# Nanobody design against a Micrococcales stress-response A/B barrel protein

A glutamate stood out on the target's mostly helical binding site: several side chains of the starting nanobody converged on it, with leucines and arginines nearby. The target was a stress-response A/B barrel domain-containing protein from Micrococcales, possibly just one domain of it. Structures and binding effects alike were computed, not measured.

Target: MAVFRFVPEFTSEQREHWMRLLRRLPEQIPELRGLSVGTDVLGGPASHEMAIVADFDDLEGLDAYNRHPAHQEVLRISGPVKASLATVDFEIPGES

Starting nanobody: EVQLVESGGGLVQAGGSLRLSCVASGITEELEYMAWYRQPPGNERDWVATISKFFINYADSVKGRFTVSRDNAKNTLYLQMNSLEPEDTATYYCWDFDYNIWGQGTLVTVSS

In silico complex, binder last:
């Protein structure tokens, strides 16, 4: 799971392009079992602007995703324009 | 079937220039996000440059020497390589994000 704030120079049009690339990742990366990409709807004092939730069967799948060229290209776009990033990687109990 | 075909590789002396081309075929729409990678002999494939509608990025090792561009009317991706060094010797591949496909590669050899 990742949450983002962006610099003002990251335009709405550039953000839409970046989001389209993100949403295509499940088609590129078999190990990426699920992907949710969304913009914050509340705008509270603790809110970030966007979130990504990615699902994997195991840590091996997470590692394959992290090293995949398509994921790395998405990071190359967001890296220079992120103002804040926080991540949490966790297991869902009871998954086999 | 979508295919990428690289060309323009060859032998060049250090300080020289080459222009690589990557022609995309079998597509019905403009490719939005493409990249160049290279694989030096005996090493892993390394990222070189990326181009999309809104973004152009370069690896630090090639900044100022290499220029990526594309001609959307011809579905062709270019890599202009100037001031070549022996360390640039590699097989160069183009890659498309949407199809997750690679070309067959074109060999660039830079002699000292």

That glutamate was the target's E73. Numbering runs sequentially along each chain and follows no antibody scheme. All mutations were in the binder, and each trial was built on and compared with the reference, the best design up to that point.

## 1. N100T

N100T left predicted binding about where it was. In CDR3, N100 only grazed the target's Q28 and H68, whereas threonine settled against Q28. The added contact brought no clear benefit, and the starting design remained the reference.

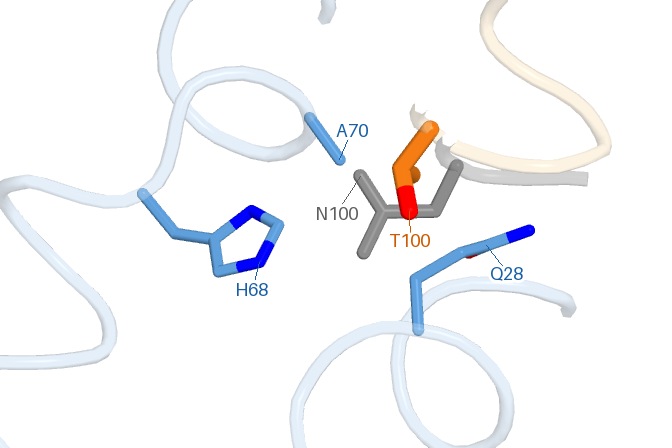
N100T near target Q28, H68 and A70, with the old side chain gray, the new one orange and target residues blue. In every panel, a dashed line is a polar contact in that particular model; the discussion ignores those that don't recur across predictions.

## 2. F55Y/F97L

Computationally, the binder carrying F55Y/F97L bound far less well than the reference. F55 in CDR2 had rested on target F10, Q14, H17 and I77. F97 in CDR3 had covered target L21, L25, A70 and V74, its backbone hydrogen-bonding to Q28. The variant had no reliable placement, and either the added hydroxyl or the lost ring could have been responsible.

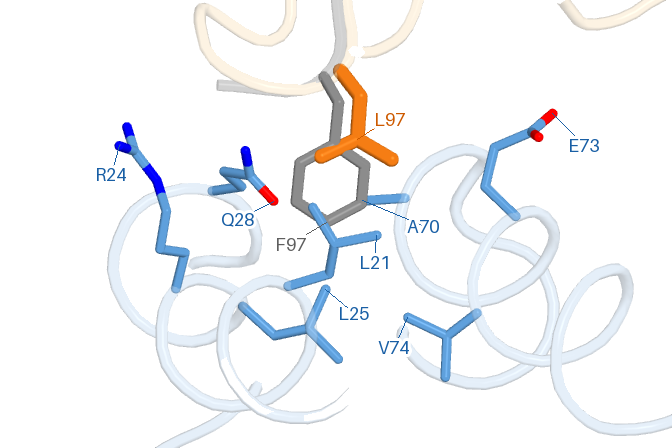
F97L with target L21, L25, Q28, A70 and V74.

## 3. N57H

The N57H variant was predicted to be neither a stronger nor a weaker binder. Histidine turned a glancing CDR2 contact with target R76 into real packing, while the binder's D98 lost its backbone hydrogen bond to target Q28. The two effects may have cancelled, and the mutation was not kept.

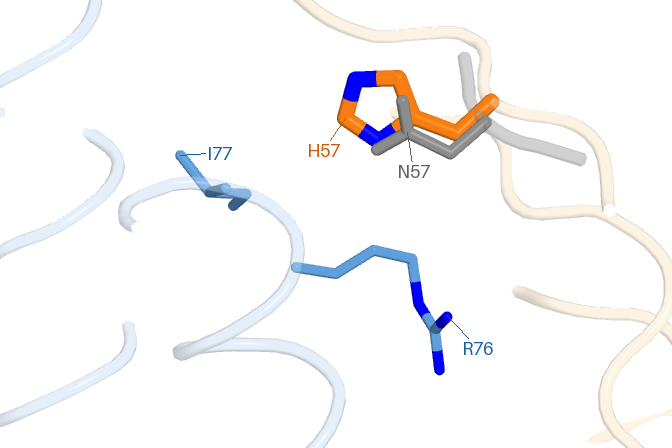
N57H beside target R76 and I77.

## 4. S52R/N57H

Predicted affinity after S52R/N57H fell sharply. S52 in CDR2 had hydrogen-bonded to target H17 and N57 had brushed R76, but the variant's contacts could not be assigned with confidence. Since N57H alone had been neutral, arginine was the likelier cause, perhaps being too long for the space serine occupied.

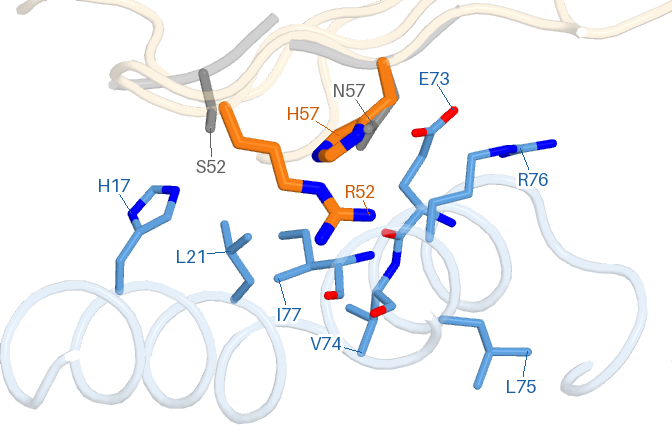
S52R/N57H overlaid on the reference pose, with target H17, E73, R76 and I77.

## 5. T50R/D98W

T50R/D98W was expected to weaken binding greatly. T50 in CDR2 had touched and hydrogen-bonded to target E73. D98 in CDR3 had formed a salt bridge with target R24, plus backbone hydrogen bonds to R24 and Q28. No dependable pose emerged. Arginine can pair with glutamate, but here it may have lacked room, and tryptophan also added bulk while removing a charge.

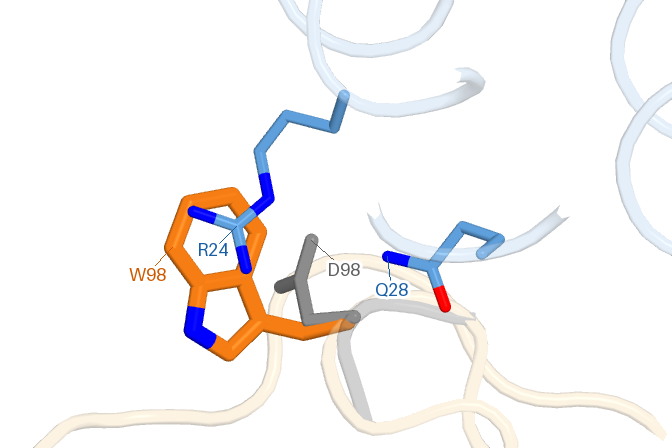
D98W overlaid on the reference pose, with target R24 and Q28.

## 6. Y33W/S52A

The Y33W/S52A variant's affinity was estimated to be far below that of the reference. Y33 in CDR1 had lain against target L21, E73 and I77, hydrogen-bonding to both the side chain and backbone of E73. The variant's position was uncertain. Tryptophan may have crowded this spot, and alanine could not make S52's hydrogen bond to target H17, but the effects could not be separated.

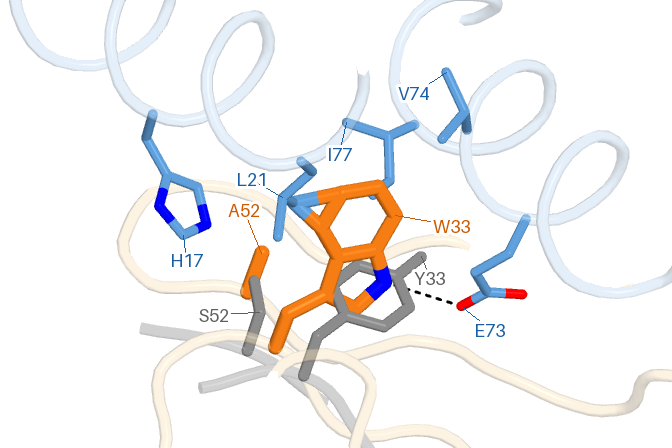
Y33W/S52A with target H17, L21, E73 and I77.

## 7. F55R

With F55R, predicted binding went down. Phenylalanine had nestled among target F10, Q14, H17 and I77, whereas the arginine variant found no convincing pose. A flexible, charged side chain was probably a poor substitute for a flat ring on this partly hydrophobic surface.

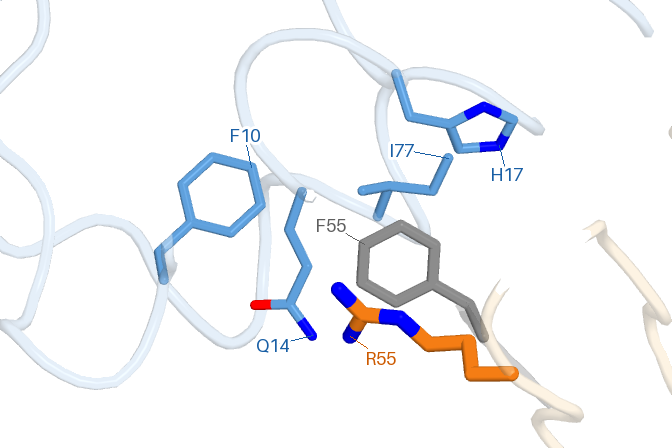
F55R with target F10, Q14, H17 and I77.

## 8. Y99R

In the calculations, the binder carrying Y99R bound comparably to the reference and did not replace it. Y99 in CDR3 had hardly reached target Q28, and arginine made no lasting contact. Nearby, the binder's F97 traded target V74 for E73, and D98 lost its backbone hydrogen bond to Q28. The side chain at 99 appeared to contribute little.

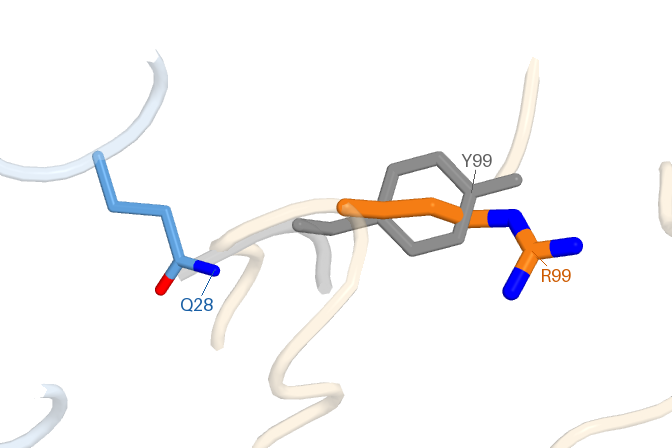
Y99R near target Q28.

## 9. F97D

The F97D variant was modelled as a much weaker binder. It removed the ring covering target L21, L25, A70 and V74, and no trustworthy pose remained. Burying a carboxylate is costly, so aspartate probably suited this nonpolar patch badly, especially with the target's acidic E73 close by.

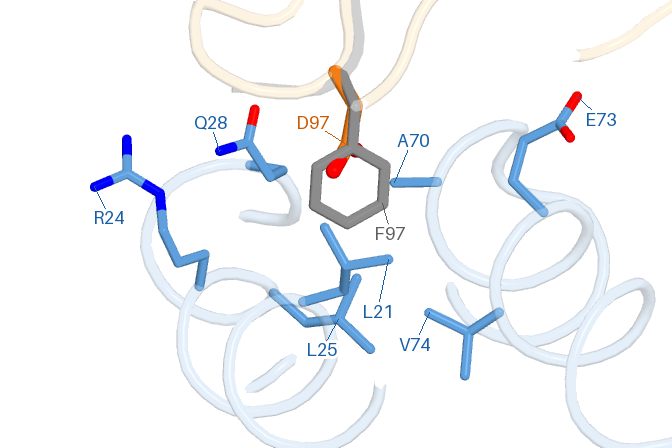
F97D overlaid on the reference pose, with target L21, L25, A70, E73 and V74.

## 10. F54I

Predicted affinity after F54I was reduced. F54 in CDR2 had lain along target E13, Q14 and H17, and the isoleucine variant could not be placed reliably. Hydrophobicity alone seemed insufficient: a branched side chain may not cover these polar helix residues as a flat ring does.

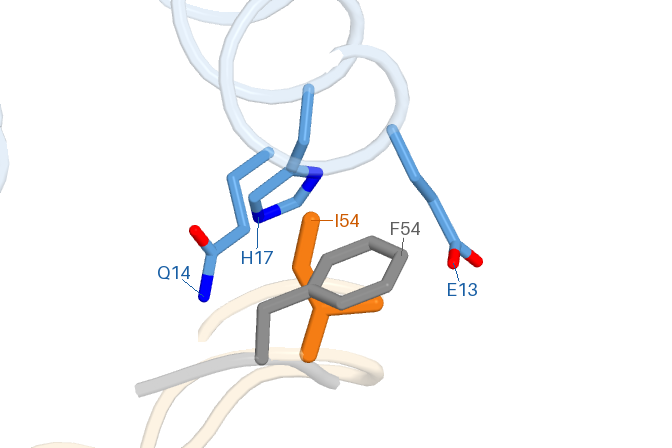
F54I with target E13, Q14 and H17.

## 11. F55N/N100R

F55N/N100R was expected to weaken binding severely. It took away the ring contacting target F10, Q14, H17 and I77, and put a long cation where N100 had skimmed Q28 and H68. The resulting pose was unresolved. Losing the ring was a plausible cause given F55R, though N100R could also have contributed.

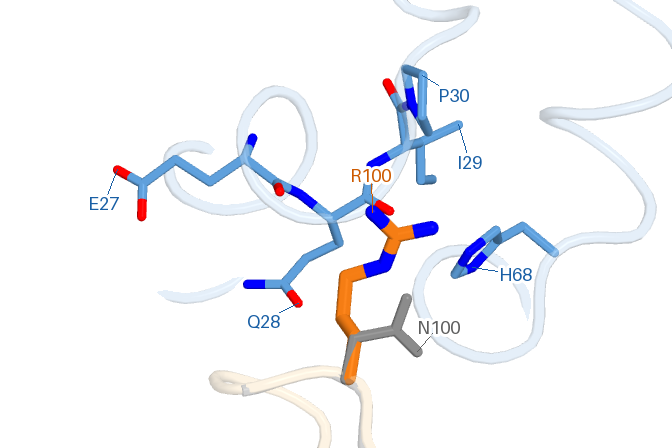
N100R overlaid on the reference pose, with target E27, Q28 and H68.

## 12. Y33L

The Y33L variant's affinity was estimated to be higher, and it became the reference. Leucine still packed against target L21 and E73, but gave up tyrosine's contact with I77 and its hydrogen bonds to E73. Elsewhere, the binder's N100 gained a hydrogen bond to target H68, and F97 lost touch with V74.

Those hydrogen bonds to E73 were evidently dispensable. The smaller nonpolar side chain may have let the binder seat more comfortably, although the contacts alone did not explain the gain.

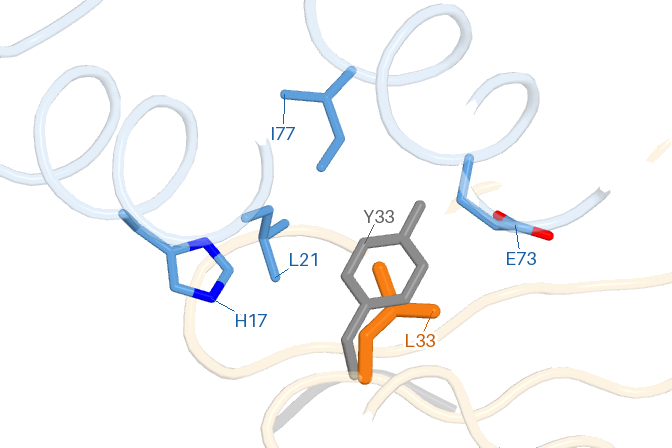
Y33L with target H17, L21, E73 and I77.

## 13. F54Q/F97Y

With F54Q/F97Y, predicted binding dropped steeply. Glutamine replaced the ring over target E13, Q14 and H17, while tyrosine added a hydroxyl to the ring on L21, L25 and A70. No credible pose was obtained. Both mutations made a packing residue more polar, and neither could be singled out.

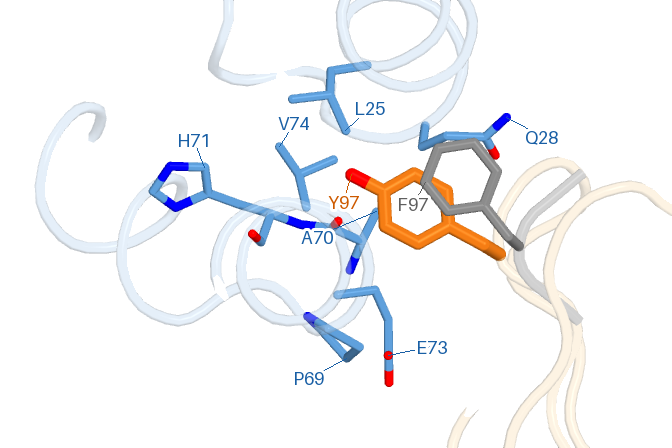
F97Y overlaid on the reference pose, with target L25, Q28, A70 and V74.

## 14. T50S

Computationally, the binder carrying T50S bound more favorably, so the reference became Y33L/T50S. Serine kept the hydrogen bond to target E73 but shed threonine's packing against it. The binder's N100 gained packing on target H68, while hydrogen bonds from binder E32 to target H17 and from binder Y37 to target E73 disappeared.

The hydroxyl seemed to be the useful part of this residue. Removing the methyl group may have eased crowding around the glutamate.

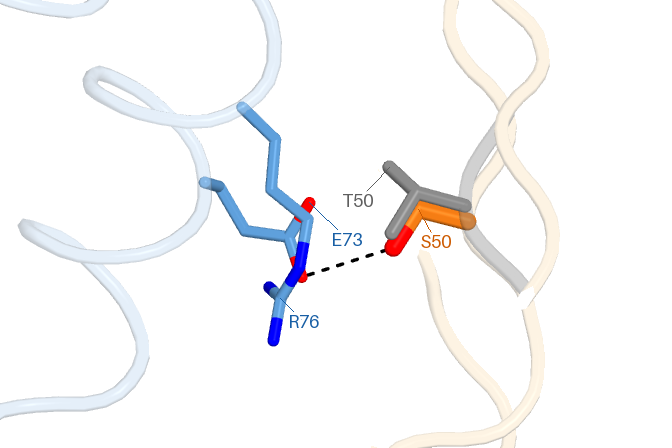
T50S with target E73 and R76.

## 15. F54S

The F54S variant was predicted to be by far the weaker binder. Serine offered little to replace the ring's coverage of target E13, Q14 and H17, and the pose became uncertain. Together with F54I, this suggested that the position needed a broad aromatic face.

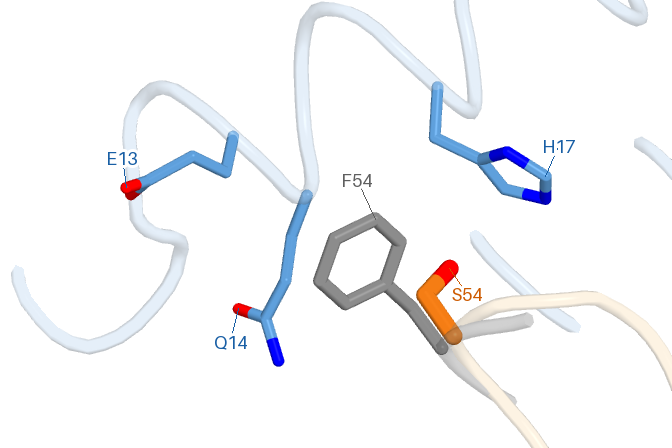
F54S overlaid on the reference pose, with target E13, Q14 and H17.

## 16. N57H/D98G

Predicted affinity after N57H/D98G improved, and both mutations joined the reference. Histidine packed against target R76 and I77, which asparagine had only grazed. Glycine kept the backbone hydrogen bond to target Q28 but lost aspartate's packing and salt bridge with R24. The binder's CDR1 glutamates E29 and E32 formed salt bridges with R24 instead, and N100 lost its packing on target H68.

Removing the aspartate may have freed R24 for these new partners. However, D98G was never tested alone and N57H had been neutral on an earlier background, so the gain could only be credited to the pair.

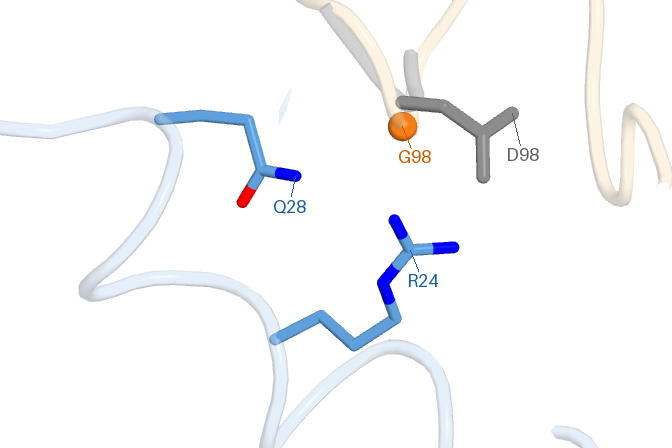
D98G with target R24 and Q28.

## 17. F54Y

F54Y was expected to leave binding essentially unchanged and was not adopted. Tyrosine covered target E13, Q14 and H17 just as phenylalanine had, and the binder's F55 picked up contact with target F10. This supported the idea that the ring mattered, with the hydroxyl merely tolerated.

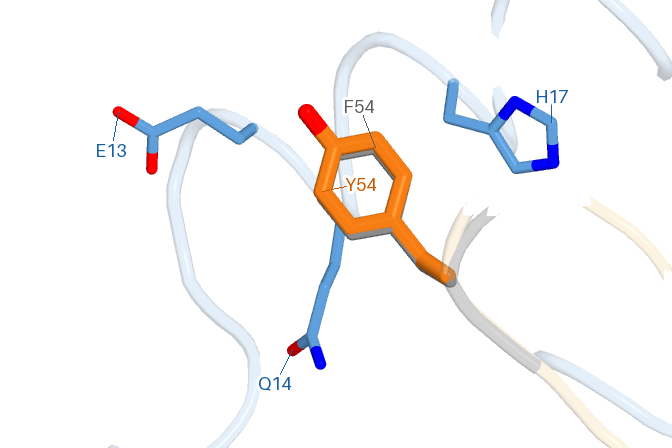
F54Y with target E13, Q14 and H17.

## 18. F97L

The F97L variant's affinity was estimated to be lower than that of the reference. Leucine kept target A70 and touched E73, but lost L21, L25 and the backbone hydrogen bond to Q28. New contacts from binder L33 to target L21 and from the G98 backbone to target R24 did not compensate. Leucine was probably too small to span the patch.

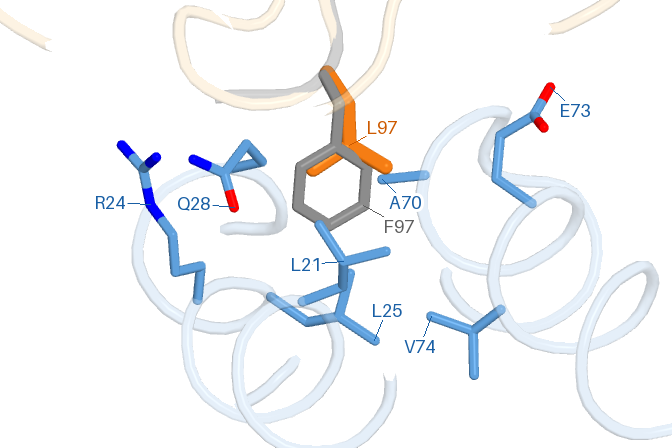
F97L with target L21, R24, L25, Q28, A70 and E73.

## Final design and site preferences

The best design carried Y33L/T50S/N57H/D98G. It was predicted to bind far better than the start, with a moderately confident interface.

Final sequence: EVQLVESGGGLVQAGGSLRLSCVASGITEELELMAWYRQPPGNERDWVASISKFFIHYADSVKGRFTVSRDNAKNTLYLQMNSLEPEDTATYYCWDFGYNIWGQGTLVTVSS

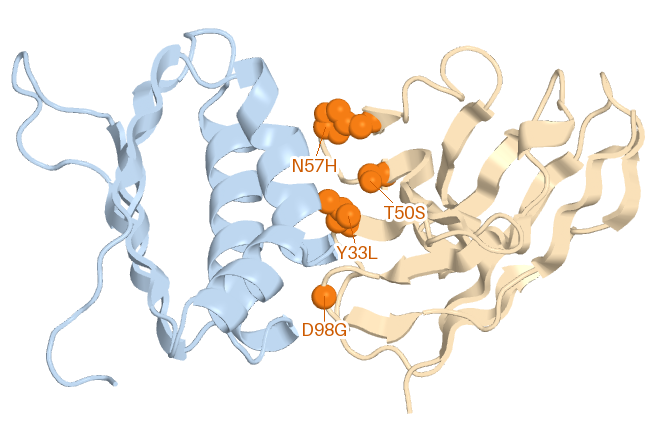
The final complex, with the target pale blue, the binder pale orange and side chains that differ from the start as orange spheres.

The predictions favored aromatic rings at three binder positions: phenylalanine or tyrosine at 54 over target E13, Q14 and H17; F55 against Q14, H17 and I77; and F97 across L21, L25 and A70. Binder W95 on target P69, A70 and E73, and W47 on R76, also contributed contacts but were never varied.

Around target E73, they favored smaller side chains, with leucine at 33 for packing and serine at 50 for a hydrogen bond. The binder's S52 supplied another hydrogen bond, to target H17. H57 and G98 were favored together, with the binder's acidic E29 and E32 meeting target R24, and E32 also meeting R20. Positions 99 and 100 each tolerated a substitution without benefit.

The predictions argued mainly against replacing the rings at 54, 55 or 97 with aliphatic, small polar or charged side chains. Added bulk at 33, 50 or 52 also looked unwise, although that evidence came only from double mutants.